# Reshaping a minibinder against a corrinoid/iron-sulfur protein

Our target was the small subunit of the corrinoid/iron-sulfur protein from Clostridioides difficile, or possibly one domain of it. The site combined exposed strands, neighbouring helices and loops, and scattered charges.

The target sequence: MSGKNAVLFSAVEDNYKSVGVAGNADGHKVSGQSAVDINLAKQLNILLTQLGVDGGNIIMDVGTAAVGYGFEYVASTMDRIRLAALGQNDTDLQMPIMTNVGDEAWGVKEAVFTEEEAPEWGNQEERGIAMEVSTAASCLIGGSNAVIVKHPESAKVIKNFIKELVG

The starting minibinder, 70 residues long: LSDEYLIPNPQPKLTEEEKESELGKEYRKRVLKTLISFFKDILSPEDEEDFEAFIEEMRKDPVDKEVIDN

Computed backbone of the complex, before any changes:
């Protein structure tokens, strides 16, 4: 990530007090990491707001899994968050959803096997890009408000994809 | 060098019924306001220009315009 006041703090259950105090005092943006767990996502949002972090400075990093590696649980979690926020007016879940795609996509077999190890699979970098783009697009269709990708070609494709979604 | 690209999608996923409901409008405003605040300060100059163009397109919708202008 780049920028002067980037998301600086990843709050988890073990450190949320220090992240919340620092985020509140400096007006920084805070991401709450919940690893595909809606209850933890809500708990972190509640605890951060109780420490004085403005809800408008919170984004939910819900965890991601690559397509073919459990993405359906990520999609289900995003749907459950939306149902609580919109169907039950759960204001503690009415923050944007962020999905870190790059960390997951570049760790799967399609991206890590060399061309010697898997000659029938084609170019290794192209496989990684394909996995990253497929997973990021799936996250966006599933309701993600921000994706993190690692490859510049993936970023180019996804920026264009998002422009098509808005139109 | 492990670069990361943070790419915003400021339109929340809503059904047509949700778009018209008061709860859906409030949710949409809250999410959009947070995303604008979040990304205004962290995007590169090139990505900030793209984001601003995206936001300008969203201004065509009266609900989004209200959030963007406030």
């Amino acid at each position: 990530m780049s920028g002067k006041n980037a998301v600086l703090f990843s709050a988890v259950e073990d450190n949320y007090k220090s992240v919340g105090v620092a985020g509140n005092a400096d007006g920084h943006k805070v991401s709450g990491q919940s690893a595909v767990d809606i209850n933890l996502a809500k708990q972190l949002n509640i605890l951060l707001t109780q420490l004085g972090v403005d809800g408008g400075n919170i984004i939910m990093d819900v965890g991601t899994a690559a397509v073919g590696y459990g993405f359906e649980y990520v999609a289900s979690t995003m749907d459950r968050i939306r149902l609580a926020a919109l169907g039950q007016n759960d204001t503690d879940l009415q923050m944007p959803i962020m999905t870190n795609v790059g960390d997951e996509a570049w760790g799967v077999k399609e991206a890590v096997f060399t061309e010697e190890e898997a000659p029938e699979w084609g170019n290794q970098e192209e496989r990684g890009i394909a996995m990253e783009v497929s997973t990021a697009a799936s996250c966006l269709i599933g309701g993600s408000n921000a994706v993190i990708v690692k490859h510049p070609e993936s970023a180019k494709v996804i920026k264009n994809f998002i422009k098509e979604l808005v139109g | 060098l492990s670069d990361e690209y943070l790419i915003p999608n400021p339109q929340p996923k809503l059904t047509e019924e949700e778009k018209e409901s008061e709860l859906g409008k409030e949710y949409r405003k809250r999410v959009l306001k947070t995303l604008i605040s979040f990304f205004k300060d962290i995007l590169s100059p090139e990505d900030e220009e793209d984001f601003e163009a995206f936001i300008e397109e969203m201004r065509k919708d009266p609900v989004d315009k209200e959030v963007i202008d406030n």

At the outset, binder Y5 and I7 paired backbone to backbone with target V149 and V147, while the binder's second helix ran from target N89 past P96 to K29. Everything here, structures and binding alike, was predicted by computer rather than measured. At each step, a script changed the best design so far, which we will call the incumbent.

## Step 1: I to P at position 42

Set against the incumbent, the proline variant was indistinguishable in predicted binding. Binder I42 had only grazed target N5 and V7, and proline made no lasting contact, so there was probably little to lose. Ties left the incumbent in place.

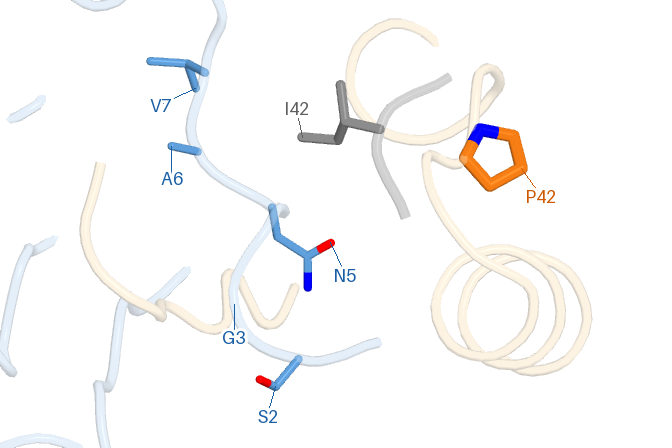
I to P at position 42 near target N5, A6 and V7, with the old side chain gray, the new one orange and target residues blue. In every panel, a dashed line is a polar contact in that particular model; the text goes by what most predictions agree on, which may be fewer bonds.

## Step 2: L to F at position 14

Versus the incumbent, this variant was predicted to be the weaker binder and was dropped. Binder L14, in a loop, had rested against target L86, whereas phenylalanine merely brushed target R82. The larger, flatter side chain may have fitted poorly.

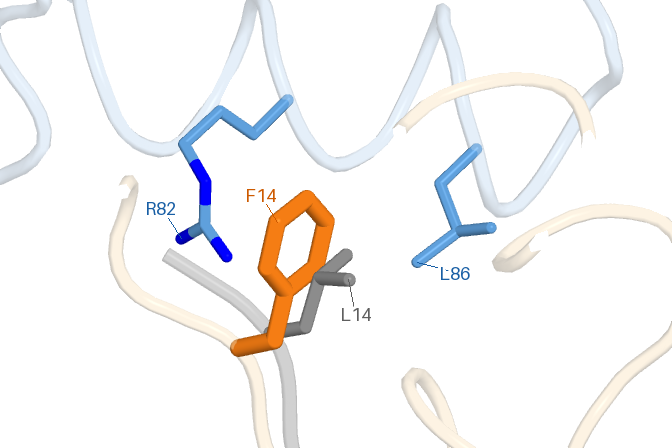
L to F at position 14, with target R82 and L86.

## Step 3: L to D at position 43

The aspartate variant kept its predicted affinity, and the incumbent stayed. The binder's loop leucine had no regular partner, and aspartate scarcely reached target K4, apparently too little for their opposite charges to matter.

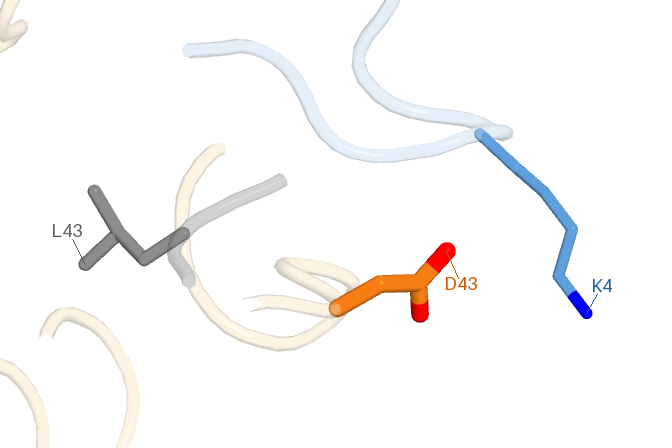
L to D at position 43 near target K4, with the old binder laid onto the new pose.

## Step 4: L to M at position 35

Compared with the incumbent, the methionine variant showed superior predicted binding and took its place. Both side chains reached from the second helix to target P96 and N145. Elsewhere, binder K13 gained contact with target G142, and binder F39 lost its packing against target A146. Flexible methionine may have settled more comfortably on the same surface.

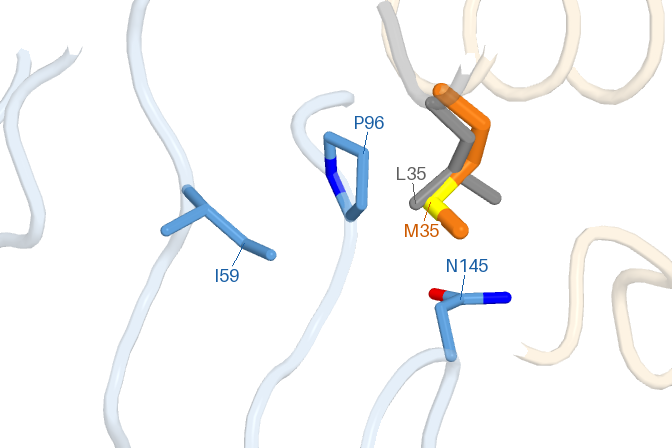
L to M at position 35, with target I59, P96 and N145.

## Step 5: E to R at position 18

This variant was predicted to bind more weakly than the new incumbent and was discarded. Binder E18, in the first helix, had touched target L86 and formed a salt bridge with target R82. Arginine kept the former but lost the latter, suggesting that a positive charge was unwelcome here.

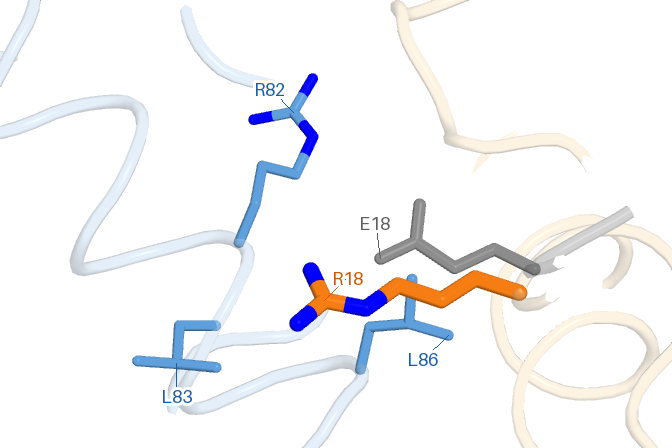
E to R at position 18, with target R82, L83 and L86.

## Step 6: Y to Q at position 5

The glutamine variant held its computed affinity without displacing the incumbent. Binder Y5 had lain across target V149 through P152, and A155. Glutamine gave up much of that surface but kept the backbone pairing and added a hydrogen bond to target K159, which perhaps compensated.

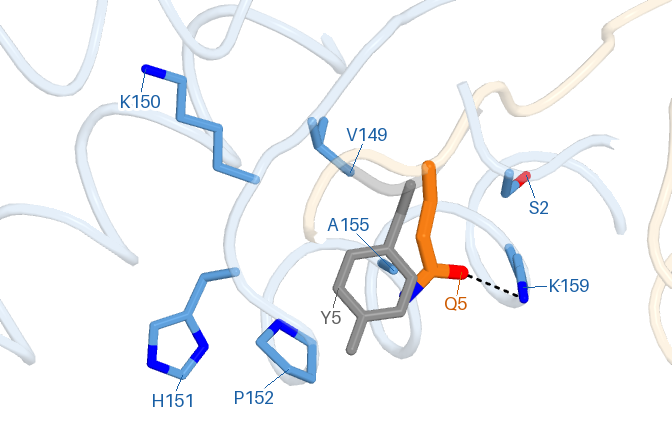
Y to Q at position 5, with target V149 through P152, A155 and K159.

## Step 7: L to Q at position 1, E to H at position 4, Q to E at position 11

Set against the incumbent, this variant was superior in predicted binding, and all three changes were carried forward. Binder H4 still met target I148, but no longer put a negative charge near target D103. Binder position 1 remained free, position 11 stayed peripheral, and binder P10 gained contact with target V166. Relief of repulsion was a plausible reason, although no change could be credited individually.

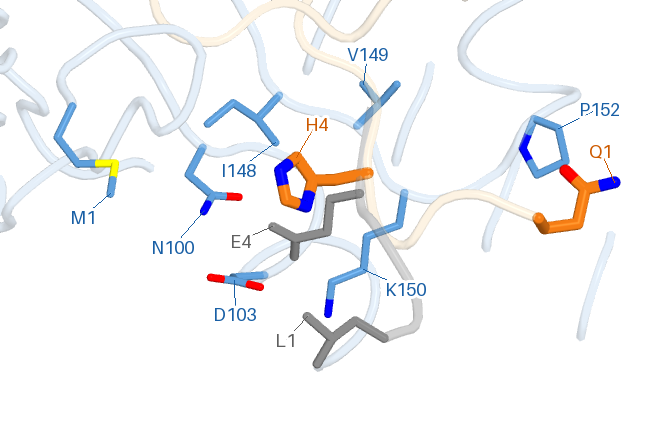
E to H at position 4 and L to Q at position 1, with target D103, I148 and K150.

## Step 8: D to N at position 3, L to N at position 23, L to F at position 32

This variant was predicted to be about as good a binder as the incumbent, which remained. Binder position 3 still skimmed target K150, and position 32 had no steady partner either way. Binder N23 gave up leucine's packing against target N89, at no evident net cost.

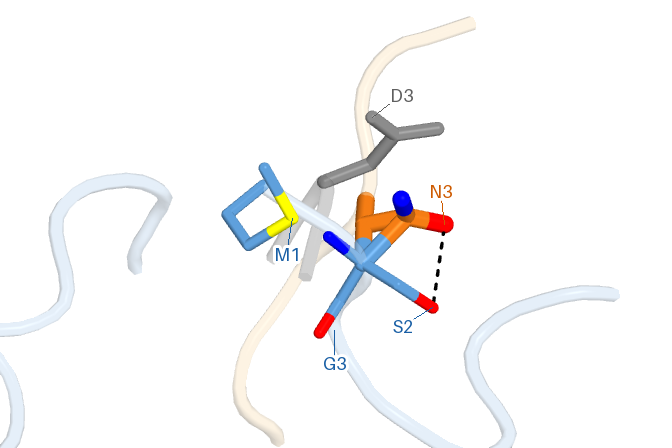
D to N at position 3, with target M1, S2 and G3.

## Step 9: H to D at position 4, I to V at position 7, P to V at position 8

This variant lost a great deal of predicted affinity and was rejected. The changed residues kept their contacts, but binder L6 came away from target I148, and binder N9 lost both its packing against target L140 and its hydrogen bond to that residue's backbone. Restoring an acid at position 4, or removing a rigid proline from the strand, might have unsettled this stretch.

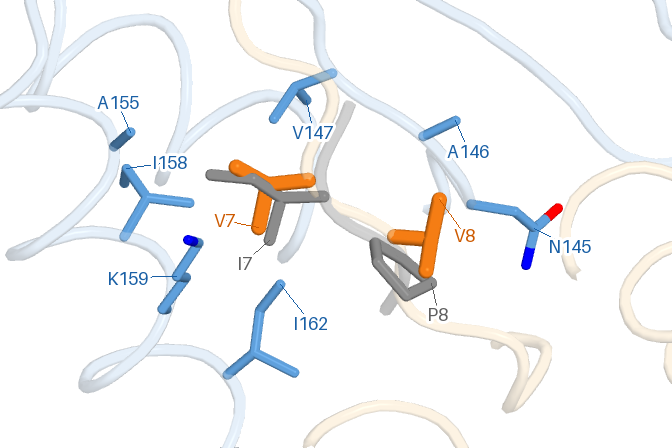
I to V at position 7 and P to V at position 8, with target N145, V147, I158 and I162.

## Step 10: E to A at position 11

Predicted binding could not be told apart from the incumbent's, so glutamate stayed. Both loop residues only brushed target L165 and V166, suggesting that this side chain contributed little.

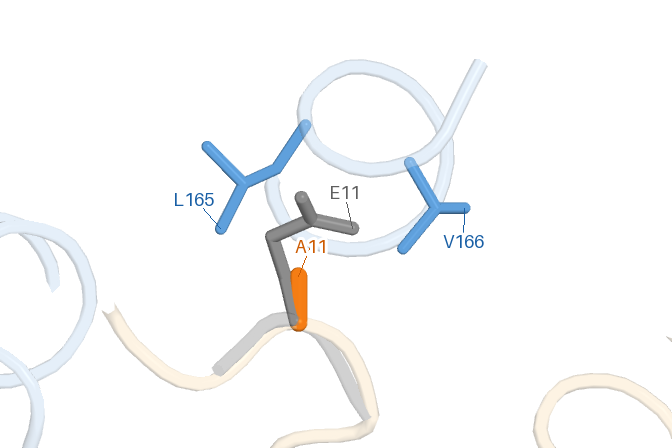
E to A at position 11, with target L165 and V166.

## Step 11: L to N at position 23, D to E at position 41, I to L at position 42

Versus the incumbent, this was modelled as an equally good binder and was not adopted. Binder N23 still met target N89. Binder E41 lay against target A6 and K29 without aspartate's salt bridge, and position 42 shifted from target A6 to L8. The new packing may have offset what was lost.

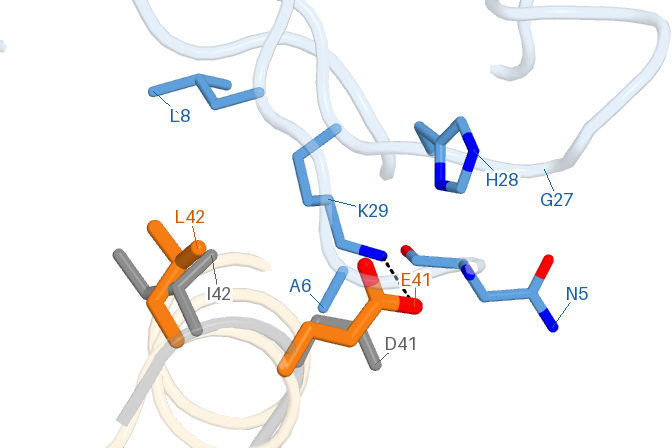
D to E at position 41 and I to L at position 42, with target A6, L8 and K29.

## Step 12: S to E at position 37

The glutamate variant retained its predicted affinity, leaving the incumbent unchanged. Binder S37 had hydrogen bonded to target K29 from the second helix. Glutamate hardly touched that lysine, so the added charge brought no salt bridge.

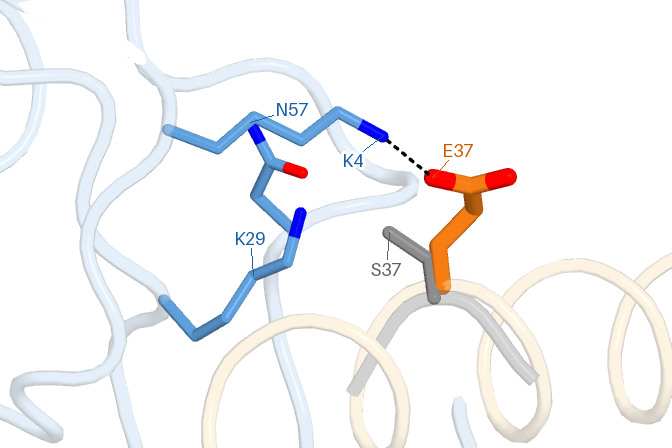
S to E at position 37, with target K4, K29 and N57.

## Step 13: L to N at position 23

Alone, this change gave computed binding indistinguishable from the incumbent's, and leucine stayed. Its packing against target N89 gave way to glancing contacts with target L86 and N89, so a hydrophobic side chain seemed optional here.

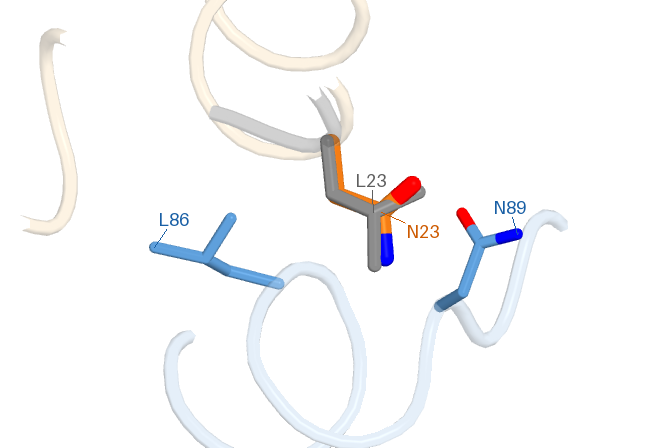
L to N at position 23, with target L86 and N89.

## Step 14: D to N at position 3

The asparagine variant was expected to bind about as well as the incumbent and was set aside. Acid and amide alike barely reached target K150, probably explaining why the charge mattered so little.

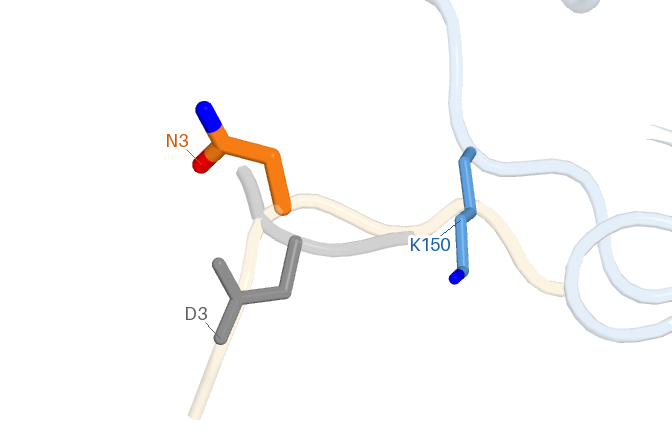
D to N at position 3, with target K150.

## Step 15: D to E at position 41

This variant kept its modelled affinity, and the incumbent stood. The longer acid still lay against target K29, but exchanged the salt bridge for packing and a hydrogen bond with target H28, apparently an even trade.

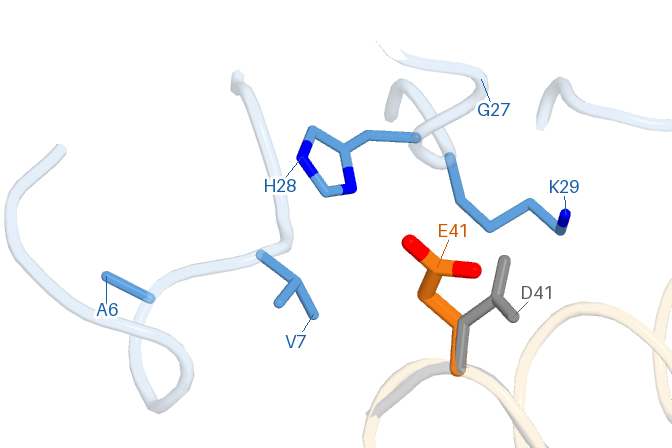
D to E at position 41, with target A6, H28 and K29.

## Step 16: I to M at position 7, R to M at position 30, F to L at position 39

Set against the incumbent, this variant was far inferior in predicted binding and was dropped. Binder M7 preserved the strand contacts, M30 lost arginine's hydrogen bond to target Q94, and L39 met target M1 instead of grazing A146. Binder N9 again lost its hydrogen bond to target L140, while binder P10 and K13 parted from target I162 and G142, respectively. The missing hydrogen bonds may have mattered, but we could not blame any single change.

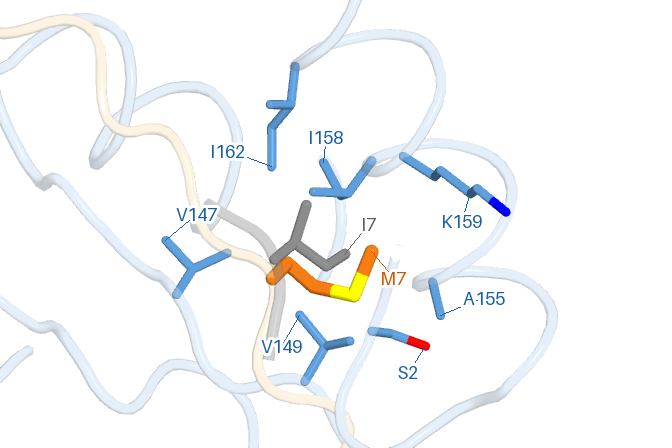
I to M at position 7, with target V147, A155, I158 and K159.

## Step 17: L to F at position 32, D to E at position 41, I to L at position 42

This variant was predicted to be roughly the incumbent's equal and did not replace it. Binder F32 found no steady partner, and L42 traded packing against target A6 for faint contacts with target K4 and L8. Binder E41 again swapped its salt bridge for a hydrogen bond to target H28, perhaps balancing the losses.

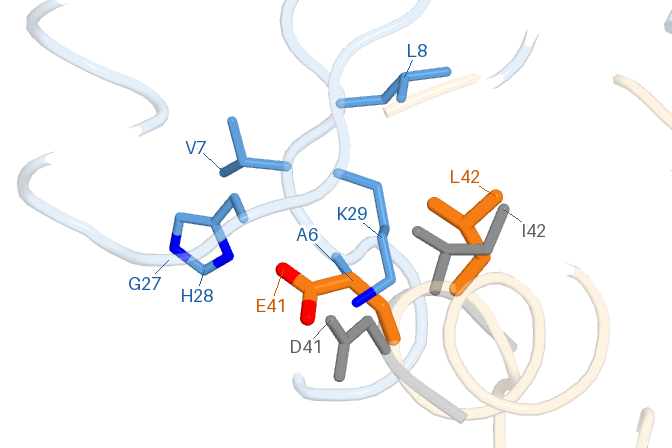
D to E at position 41 and I to L at position 42, with target A6, L8, H28 and K29.

## Step 18: I to V at position 7

The valine variant maintained its predicted affinity, and isoleucine stayed. Valine lost the packing against target A155, I158 and K159 but kept the backbone bond to target V147. The large loss in step 9 therefore probably involved position 4, position 8 or the combination of changes.

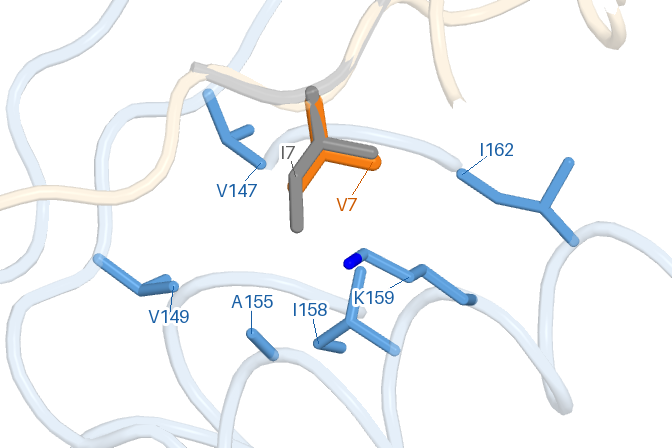
I to V at position 7, with target V147, A155, I158 and K159.

## The resulting design and what the target favored

The best design overall came from step 7: QSDHYLIPNPEPKLTEEEKESELGKEYRKRVLKTMISFFKDILSPEDEEDFEAFIEEMRKDPVDKEVIDN

It carried L to Q at position 1, E to H at position 4, Q to E at position 11 and L to M at position 35. It was predicted to bind far better than the start, with a confidently modelled interface.

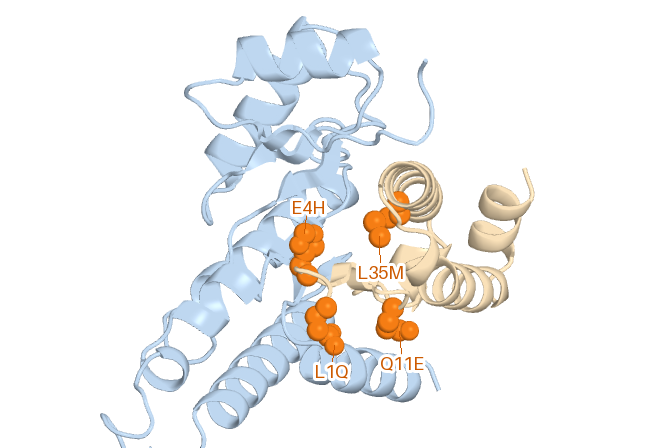
The whole final complex, with the target pale blue, the binder pale orange and side chains that differ from the start as orange spheres.

So what did this target want? The predictions favored a binder strand paired with target V147 and V149, where the backbone seemed to matter most: glutamine at position 5 and valine at position 7 were each tolerated. Just beyond it, binder N9 hydrogen bonded to the backbone of target L140, a link missing in both large losses, and binder K13 paired with target D79.

Along the second helix, the favored design placed binder V31, T34 and M35 against target P96, and the aromatic F38 against target L8 and I59. Methionine at position 35 was the only change shown to help alone. Binder positions 3, 11, 23, 32, 37 and 41 through 43 accepted the alternatives tried.

The predictions also favored leucine over phenylalanine at binder position 14, and glutamate over arginine at position 18, near target R82. More tentatively, since these changes came in groups, they favored keeping binder P8, R30 and F39, and avoiding an acid at position 4, beside target D103.